# Side-chain replacements in an antibody Fv against a PepSY domain-containing protein

A glutamate in the middle of a helix, met by both chains of the starting antibody Fv, marks the site on the target, a PepSY domain-containing protein from *Geodermatophilus pulveris*. All structures and binding outcomes here are computed predictions, not measurements.

Target: MQVGRDHALRIAREDALTAYRDLDAYDVTCEMQGEGWKIDYTPKDQRARGGGPHYVISGDSGDIVSKRYEQ

Starting Fv: VH: EVQLVESGGGLVQPGGSLRLSCAASGYTISSHVSNWVRQAPGKGLEWVGMISGYSNTARYNQKFKDRFTISVDKSKNTLYLQMNSLRAEDTAVYYCARIDISTPAGGFGYWGQGTLVTVSS VL: DIQMTQSPSSLSASVGDRVTITCRASKTVTNYLAWYQQKPGKAPKLLIYSASSLQSGVPSRFSGSGSGTDFTLTISSLQPEDFATYYCQQYYTAERTFGQGTKVEIK

Here is the predicted structure of the unmutated complex.
């Protein structure tokens, strides 16, 4: 595996900043899932509607394999 | 190996338009963020903007938002910078750049060689 | 926007000198701070990421320190090939901002 946890988090963060100005409003989790890093941004405020971005980052290439926004 | 090669620079009159290209190899540009950075002769580095190759969501230095557009063509693995209403102060070397894939670096580990845009007054 | 201010704007030093360049952010960037070296006619080269982590292939005489708003790049023993301009850059916010640069001239 060429891409570690911290590296995957940096990749996801840079991409999230294309759409989100303030990522400090979110908690972030990163778990290995199959062949990739599953990264989830979840609002710190449990009352917040919608969510943050969610990623799967390839552990081999660092490619964004999937991405979705919650509303 | 990751390589970035800019092209399309040249001489253009004020008010004109120019499209720069950045050909990427060694990775899939539509799966990553790409950045444009420019440098006027004898001056410092200035970030122009970025685009998510996956979602095509772009963010710009507000200085350029109305005149510059960033896009990606996944079939050609190429990043573009469309520059309109060019001014003398847009004279610069334009680089494409991205974060490093071999380390957890958050800074730009890969840069092209740059392409010079000259806007004559 | 977060403004990045480097000091000094230029300096002259001799081979073997210890050189220190500072970078101050107008707001906290935590440790999301990079340093680059640029030689004339070339693209910038990443030296330091995360404020203090040395990029692969960069000589160990380069080091970085600091967090929050105040950062330092140090060259412990200046070499002739270190003649260059050095830039700090924050990547905490979407709007990447570079310092204005510090030109290091060999005396």
């Amino acid at each position: 595996m060429q891409v570690g946890r911290d590296h995957a988090l940096r990749i996801a963060r840079e991409d999230a900043l294309t759409a989100y100005r303030d990522l400090d409003a979110y908690d972030v989790t990163c778990e290995m899932q199959g062949e990739g890093w599953k990264i989830d941004y979840t609002p710190k405020d449990q009352r917040a509607r919608g969510g943050g971005p969610h990623y799967v980052i390839s552990g081999d290439s660092g490619d964004i394999v999937s991405k979705r926004y919650e509303q | 190996e990751v390589q970035l090669v800019e092209s399309g620079g040249g001489l253009v009159q004020p008010g004109g338009s120019l499209r720069l290209s950045c050909a990427a190899s060694g990775y899939t540009i539509s799966s990553h963020v790409s950045n444009w950075v420019r440098q006027a002769p004898g001056k410092g580095l200035e970030w122009v903007g970025m685009i998510s190759g996956y979602s095509n969501t772009a963010r710009y230095n507000q200085k350029f938002k109305d005149r510059f557009t960033i896009s990606v063509d996944k079939s050609k693995n190429t990043l573009y910078l469309q520059m309109n209403s060019l001014r003398a102060e847009d004279t610069a070397v334009y680089y494409c750049a991205r974060i490093d894939i071999s380390t957890p670096a958050g800074g730009f580990g890969y840069w092209g060689q740059g392409t010079l845009v000259t806007v004559s007054s | 926007d977060i403004q990045m201010t480097q000091s000094p704007s230029s300096l002259s030093a001799s081979v073997g000198d210890r050189v220190t360049i500072t970078c101050r952010a107008s707001k906290t960037v935590t440790n999301y701070l990079a340093w680059y070296q640029q030689k004339p006619g070339k693209a910038p080269k990443l030296l330091i990421y995360s404020a203090s982590s040395l990029q692969s292939g960069v000589p160990s005489r380069f080091s970085g320190s600091g967090s929050g708003t105040d950062f330092t790049l140090t060259i412990s023993s200046l070499q002739p090939e270190d003649f260059a301009t050095y830039y700090c850059q924050q990547y905490y916010t979407a709007e990447r901002t570079f310092g204005q640069g510090t030109k290091v001239e060999i005396k």

Numbering is sequential along each chain and follows no antibody scheme. Each step modifies the working design, the best one so far.

## Step 1

Introducing heavy-chain G106D + light-chain Y32F improves predicted binding. Where glycine had no steady contact, heavy-chain Asp106 forms a salt bridge with target Arg10. Light-chain Phe32 lies against target Arg10 and Arg13 as tyrosine did, so the new charge pair is the likelier cause. Both replacements are carried forward.

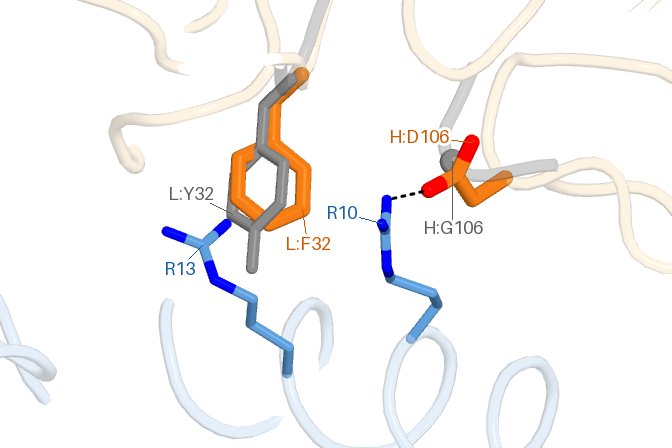
Light-chain Y32F and heavy-chain G106D beside target Arg10 and Arg13, with old side chains gray, new ones orange and target residues blue. Only one of the repeated predictions is pictured each time, with dashes for its possible hydrogen bonds; the text counts only contacts that most of the models share.

## Step 2

Following heavy-chain I51L + D100K + I101S and light-chain Y92H, the binder is expected to bind far less tightly. The backbone hydrogen bond to target His7 passes from heavy-chain position 100 to 101, while light-chain His92 keeps tyrosine's bonds to target Arg13 and Asp24. Some packing against target Leu17 and Lys67 disappears, but the contacts hardly explain so large a decline.

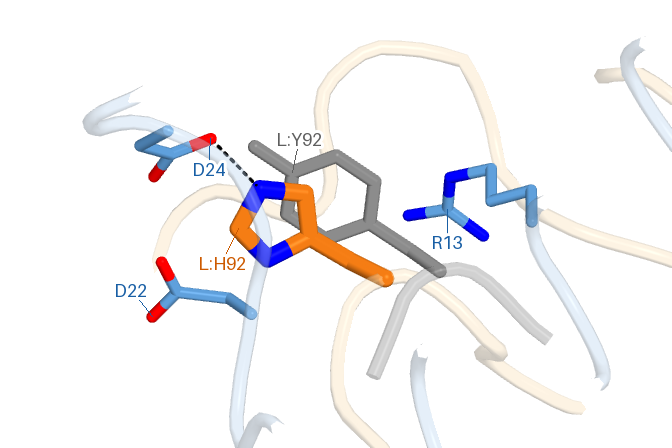
Light-chain Y92H with target Arg13, Asp22 and Asp24.

## Step 3

All told, the variant with heavy-chain S31R + T103I and light-chain S50R is predicted to bind more weakly. Heavy-chain Arg31 gains a salt bridge to target Asp63 but loses a backbone hydrogen bond to Ile64; heavy-chain Ile103 keeps its bond to target His7. Light-chain Arg50 pairs with target Asp6 but puts positive charge beside Arg10, whose salt bridge to heavy-chain Asp106 breaks. The new pairs apparently fail to offset these losses.

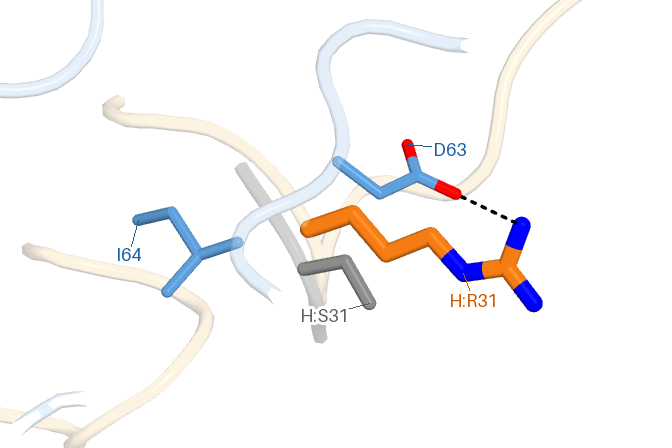
Heavy-chain S31R with target Asp63 and Ile64.

## Step 4

Predicted affinity for heavy-chain I51M + D106T and light-chain F32P is severely compromised. No reliable pose emerges. Removing both the carboxylate and the aromatic ring that met target Arg10 is a plausible cause, and proline may also distort the light-chain loop.

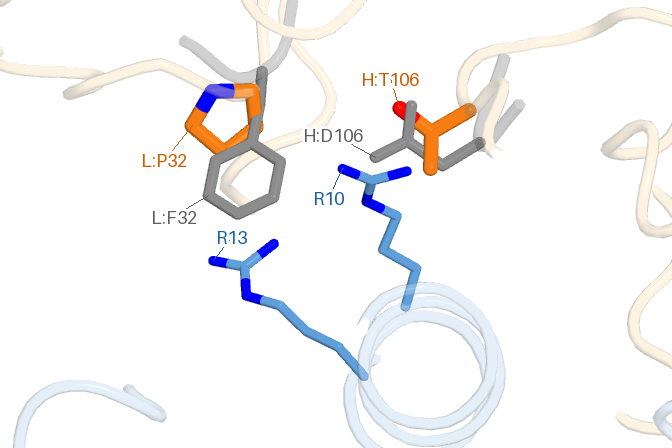
Heavy-chain D106T and light-chain F32P with target Arg10 and Arg13.

## Step 5

Computed affinity following heavy-chain S31R + H32Y + T103S turns out lower. Heavy-chain Tyr32 and Ser103 preserve hydrogen bonds to target Asp63 and His7, but heavy-chain Asn35 loses its bond to target Glu14. Heavy-chain Arg31 again trades the backbone bond to target Ile64 for a salt bridge with Asp63, which may be a poor exchange.

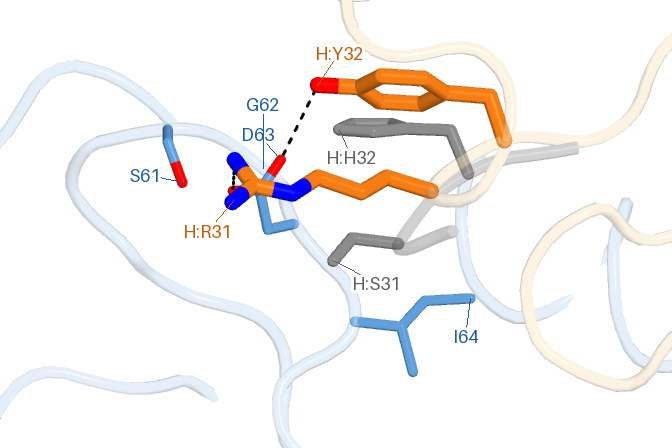
Heavy-chain S31R + H32Y with target Ser61, Gly62, Asp63 and Ile64.

## Step 6

Introducing heavy-chain N35K + I99V + D106P brings a decline in predicted binding. Heavy-chain Lys35 loses asparagine's hydrogen bond to target Glu14 and, despite its complementary charge, forms no salt bridge. Heavy-chain Val99 rests against target Glu14 instead of Ile11, and heavy-chain Pro106 lets go of target Arg10. The lost polar contacts probably contribute.

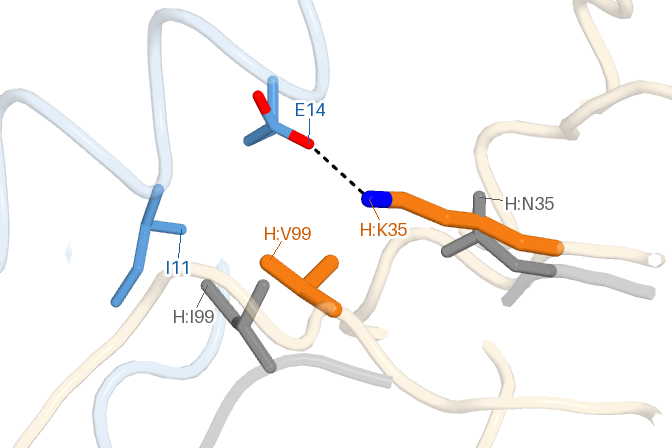
Heavy-chain N35K + I99V with target Ile11 and Glu14.

## Step 7

Following heavy-chain I29S + S30N + S55D, the binder is predicted to bind more tightly. Heavy-chain Asp55 turns a hydrogen bond with target Lys67 into a salt bridge, matching that strand residue's positive charge. Heavy-chain Ser29 takes over from His32 in hydrogen bonding to target Asp63, which heavy-chain Asn30 only grazes. Either new bond could help, and all three replacements enter the working design.

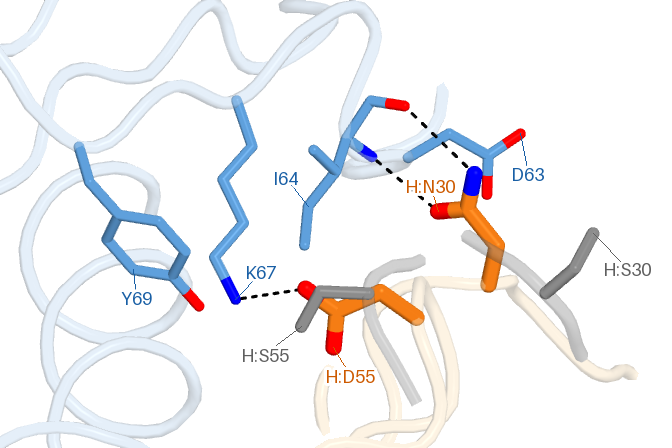
Heavy-chain S30N + S55D with target Asp63, Ile64, Lys67 and Tyr69.

## Step 8

The heavy-chain D55Y + light-chain Y92W variant binds far more weakly in the model. Heavy-chain Tyr55 lies against target Lys67 and Tyr69 and bonds to the lysine's backbone, but cannot form the salt bridge. Light-chain Trp92 holds target Arg13 while losing Asp24. Added aromatic surface seems a poor substitute for these polar partnerships.

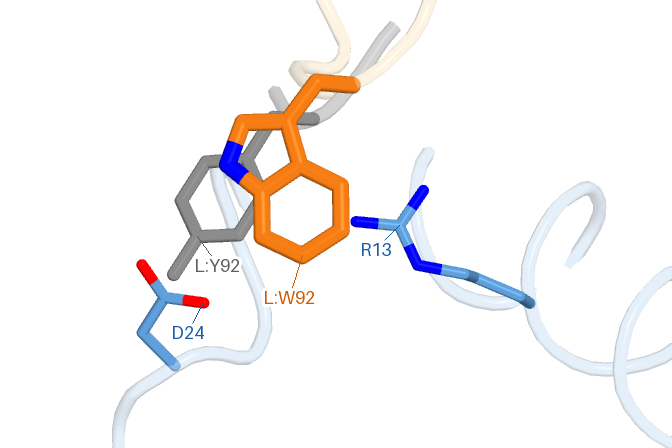
Light-chain Y92W with target Arg13 and Asp24.

## Step 9

Modelled affinity for heavy-chain S52T + T103H and light-chain T93Y is greatly reduced. The hydrogen bonds to target Asp15 and His7 survive, and packing is added at Thr18 and Asp22. However, heavy-chain Val33, Thr57 and Ile101 each lose a contact with the target helix, hinting that the bulkier side chains disturb the fit.

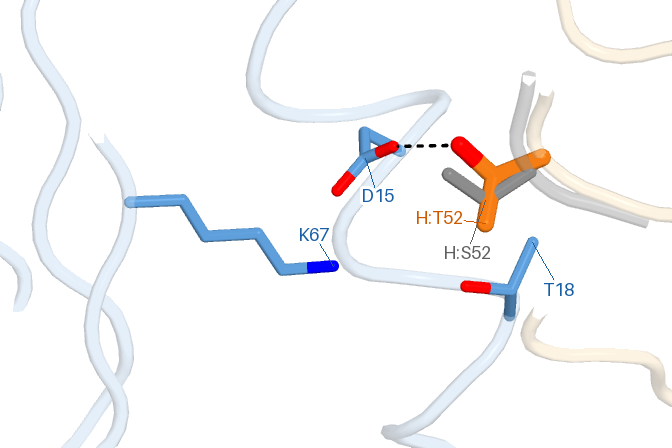
Heavy-chain S52T with target Asp15, Thr18 and Lys67.

## Step 10

Predicted affinity following heavy-chain Y54P + light-chain Y91S comes out lower. Heavy-chain Tyr54 spanned target Ile64 and Lys67, whereas proline reaches only Ile64. Light-chain Ser91 retains the backbone bond to target Arg13. Reduced cover of the strand is one possible cause, though two rings are removed together.

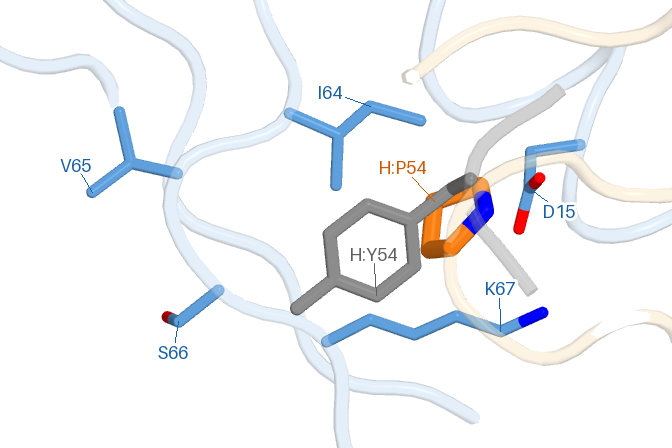
Heavy-chain Y54P with target Asp15 and Ile64 through Lys67.

## Step 11

Introducing heavy-chain D55E + A58G produces a large decline in computed binding. The pose shifts, heavy-chain Glu55 makes no salt bridge with target Lys67, and light-chain Ala94 releases target Arg21. Charge alone appears insufficient: glutamate may be too long, or glycine may loosen the loop.

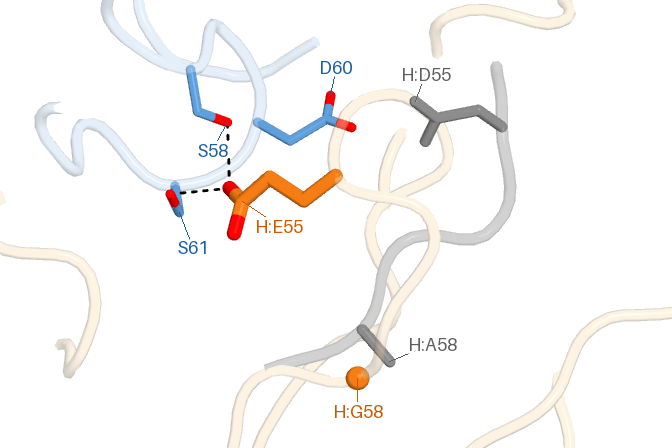
Heavy-chain D55E + A58G with target Ser58, Asp60 and Ser61, the old binder laid onto the new pose.

## Step 12

Following heavy-chain R59K + light-chain A94V, the binder is expected to bind less tightly. Both positions stop packing against target Arg21, although lysine still touches target Thr18 and valine keeps the Leu17 contact and the backbone bond to Arg21. The broad arginine tip and small alanine may fit this target loop better.

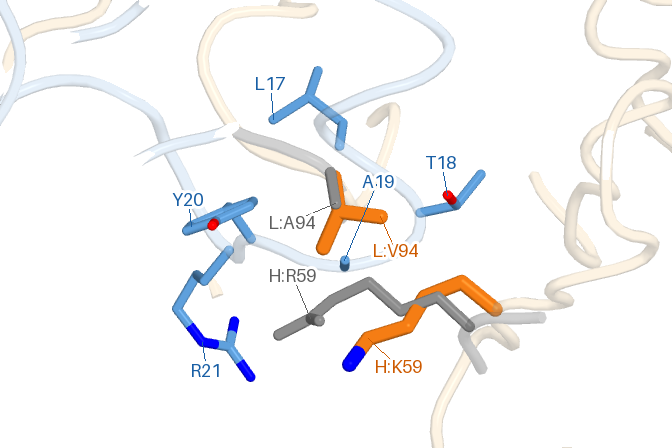
Heavy-chain R59K and light-chain A94V with target Leu17 through Arg21.

## Step 13

Overall, the variant with heavy-chain S29W + D106P and light-chain Y91F is predicted to bind about as well as the working design, and is not adopted. Heavy-chain Trp29 gives up target Asp63, while light-chain Phe91 keeps the backbone bond to target Arg13. By now heavy-chain Asp106 touches target Arg10 without a salt bridge, and here proline does likewise, which may explain the tolerance.

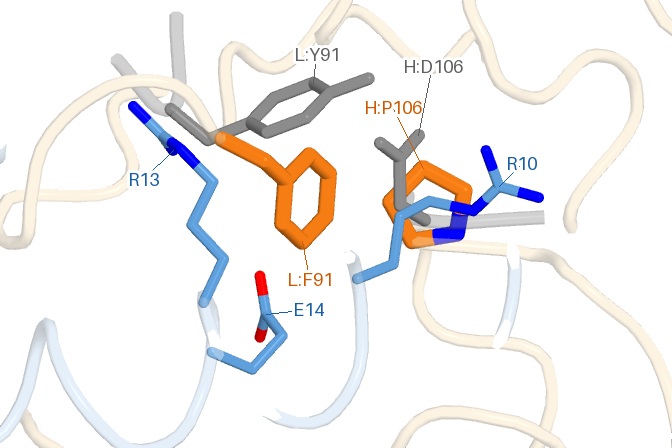
Light-chain Y91F and heavy-chain D106P with target Arg10, Arg13 and Glu14.

## Step 14

Expected affinity for heavy-chain S29E + M50H + D55Y + S102H is sharply reduced. The complex cannot be placed with confidence. Possible causes include an acid near target Asp63, a polar ring where methionine covered target Leu17 and Thr18, and removal of the charge partner of target Lys67.

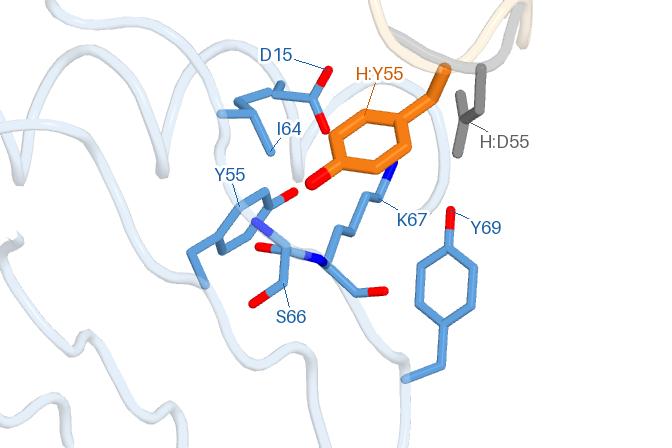
Heavy-chain D55Y with target Asp15, Ile64, Lys67 and Tyr69, the variant laid onto the earlier design's pose.

## Step 15

Computed affinity following heavy-chain N56S + I99G + G109V and light-chain T30E turns out higher. Heavy-chain Gly99 only brushes target Glu14, where isoleucine packed, and the other replaced positions make no steady contact before or after.

Elsewhere, heavy-chain Tyr27 and Ile101 gain contacts with the target loop at Ser61 and Gly62. Heavy-chain Met50 leaves target Leu17, and light-chain Arg96 loses its salt bridge to target Glu14. The benefit may be indirect, through resettling of the binder's loops. All four replacements are kept.

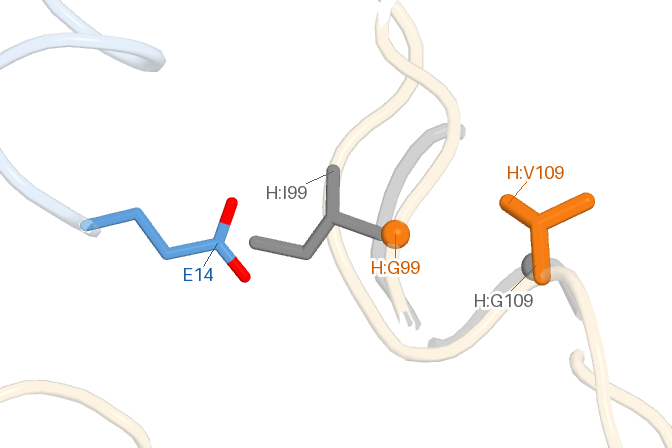
Heavy-chain I99G + G109V with target Glu14.

## Step 16

Introducing heavy-chain D55P and light-chain F32W + Y92F weakens predicted binding. Heavy-chain Pro55 still contacts target Lys67, but without a salt bridge. Light-chain Phe92 lacks the hydroxyl that bonded to target Asp24, while light-chain Trp32 stays against target Arg13. As in step 8, the lost polar interactions are likely contributors, here joined by the bond from heavy-chain Ser52 to target Asp15.

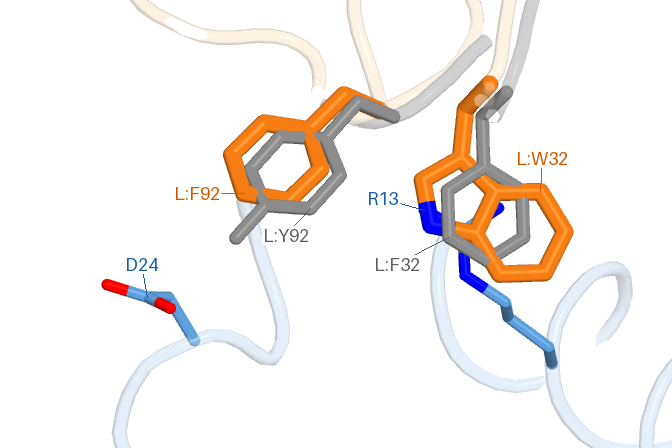
Light-chain F32W + Y92F with target Arg13 and Asp24.

## Step 17

Following heavy-chain N30S + D106G, the binder is predicted to bind less tightly. In the working design, heavy-chain Asn30 lies against target Asp63 and Ile64 and bonds to the Ile64 backbone; the shorter serine scarcely reaches Asp63. Heavy-chain Gly106 abandons target Arg10. Either loss could account for the decline.

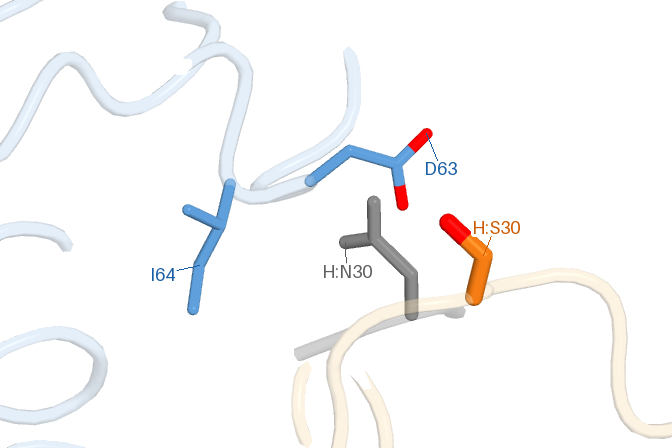
Heavy-chain N30S with target Asp63 and Ile64.

## The final design

The best design is that of step 15, predicted to bind far better than the start, with a confidently modelled interface. It carries heavy-chain I29S + S30N + S55D + N56S + I99G + G106D + G109V and light-chain T30E + Y32F.

Final Fv: VH: EVQLVESGGGLVQPGGSLRLSCAASGYTSNSHVSNWVRQAPGKGLEWVGMISGYDSTARYNQKFKDRFTISVDKSKNTLYLQMNSLRAEDTAVYYCARGDISTPADGFVYWGQGTLVTVSS VL: DIQMTQSPSSLSASVGDRVTITCRASKTVENFLAWYQQKPGKAPKLLIYSASSLQSGVPSRFSGSGSGTDFTLTISSLQPEDFATYYCQQYYTAERTFGQGTKVEIK

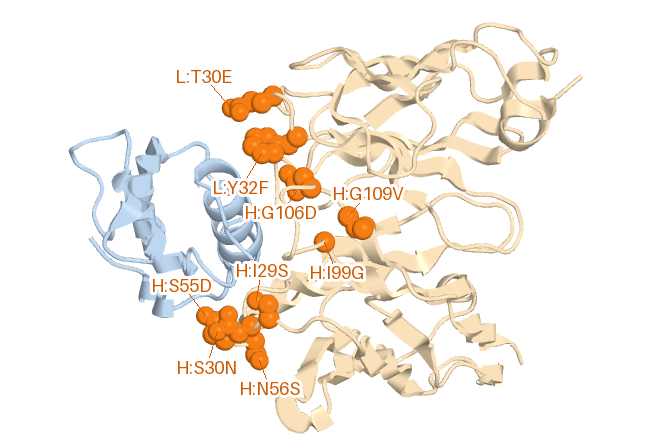
The final complex, with the target pale blue, the binder pale orange and side chains that differ from the start as orange spheres.

## What the target wants from a binder

Because replacements come in groups, preferences at single positions are inferences. At the target's strand and adjoining loop, the predictions favor heavy-chain Asp55 opposite target Lys67, an aromatic ring at heavy-chain 54, and compact polar residues, heavy-chain Asn30 and Ser31, against target Asp63 and Ile64. Heavy-chain 29 appears more tolerant.

Along the helix and the loop after it, they favor a side chain at heavy-chain 106 that reaches target Arg10, light-chain Phe32 against target Arg13, and light-chain Tyr92 bonding to target Asp24. Heavy-chain Ser52 suits target Asp15, while heavy-chain Arg59 and the small light-chain Ala94 fit around target Arg21.

The predictions disfavor combinations that replace heavy-chain Asp55, even with glutamate, or that replace light-chain Tyr92, put arginine at heavy-chain 31, or bring positive charge beside target Arg10.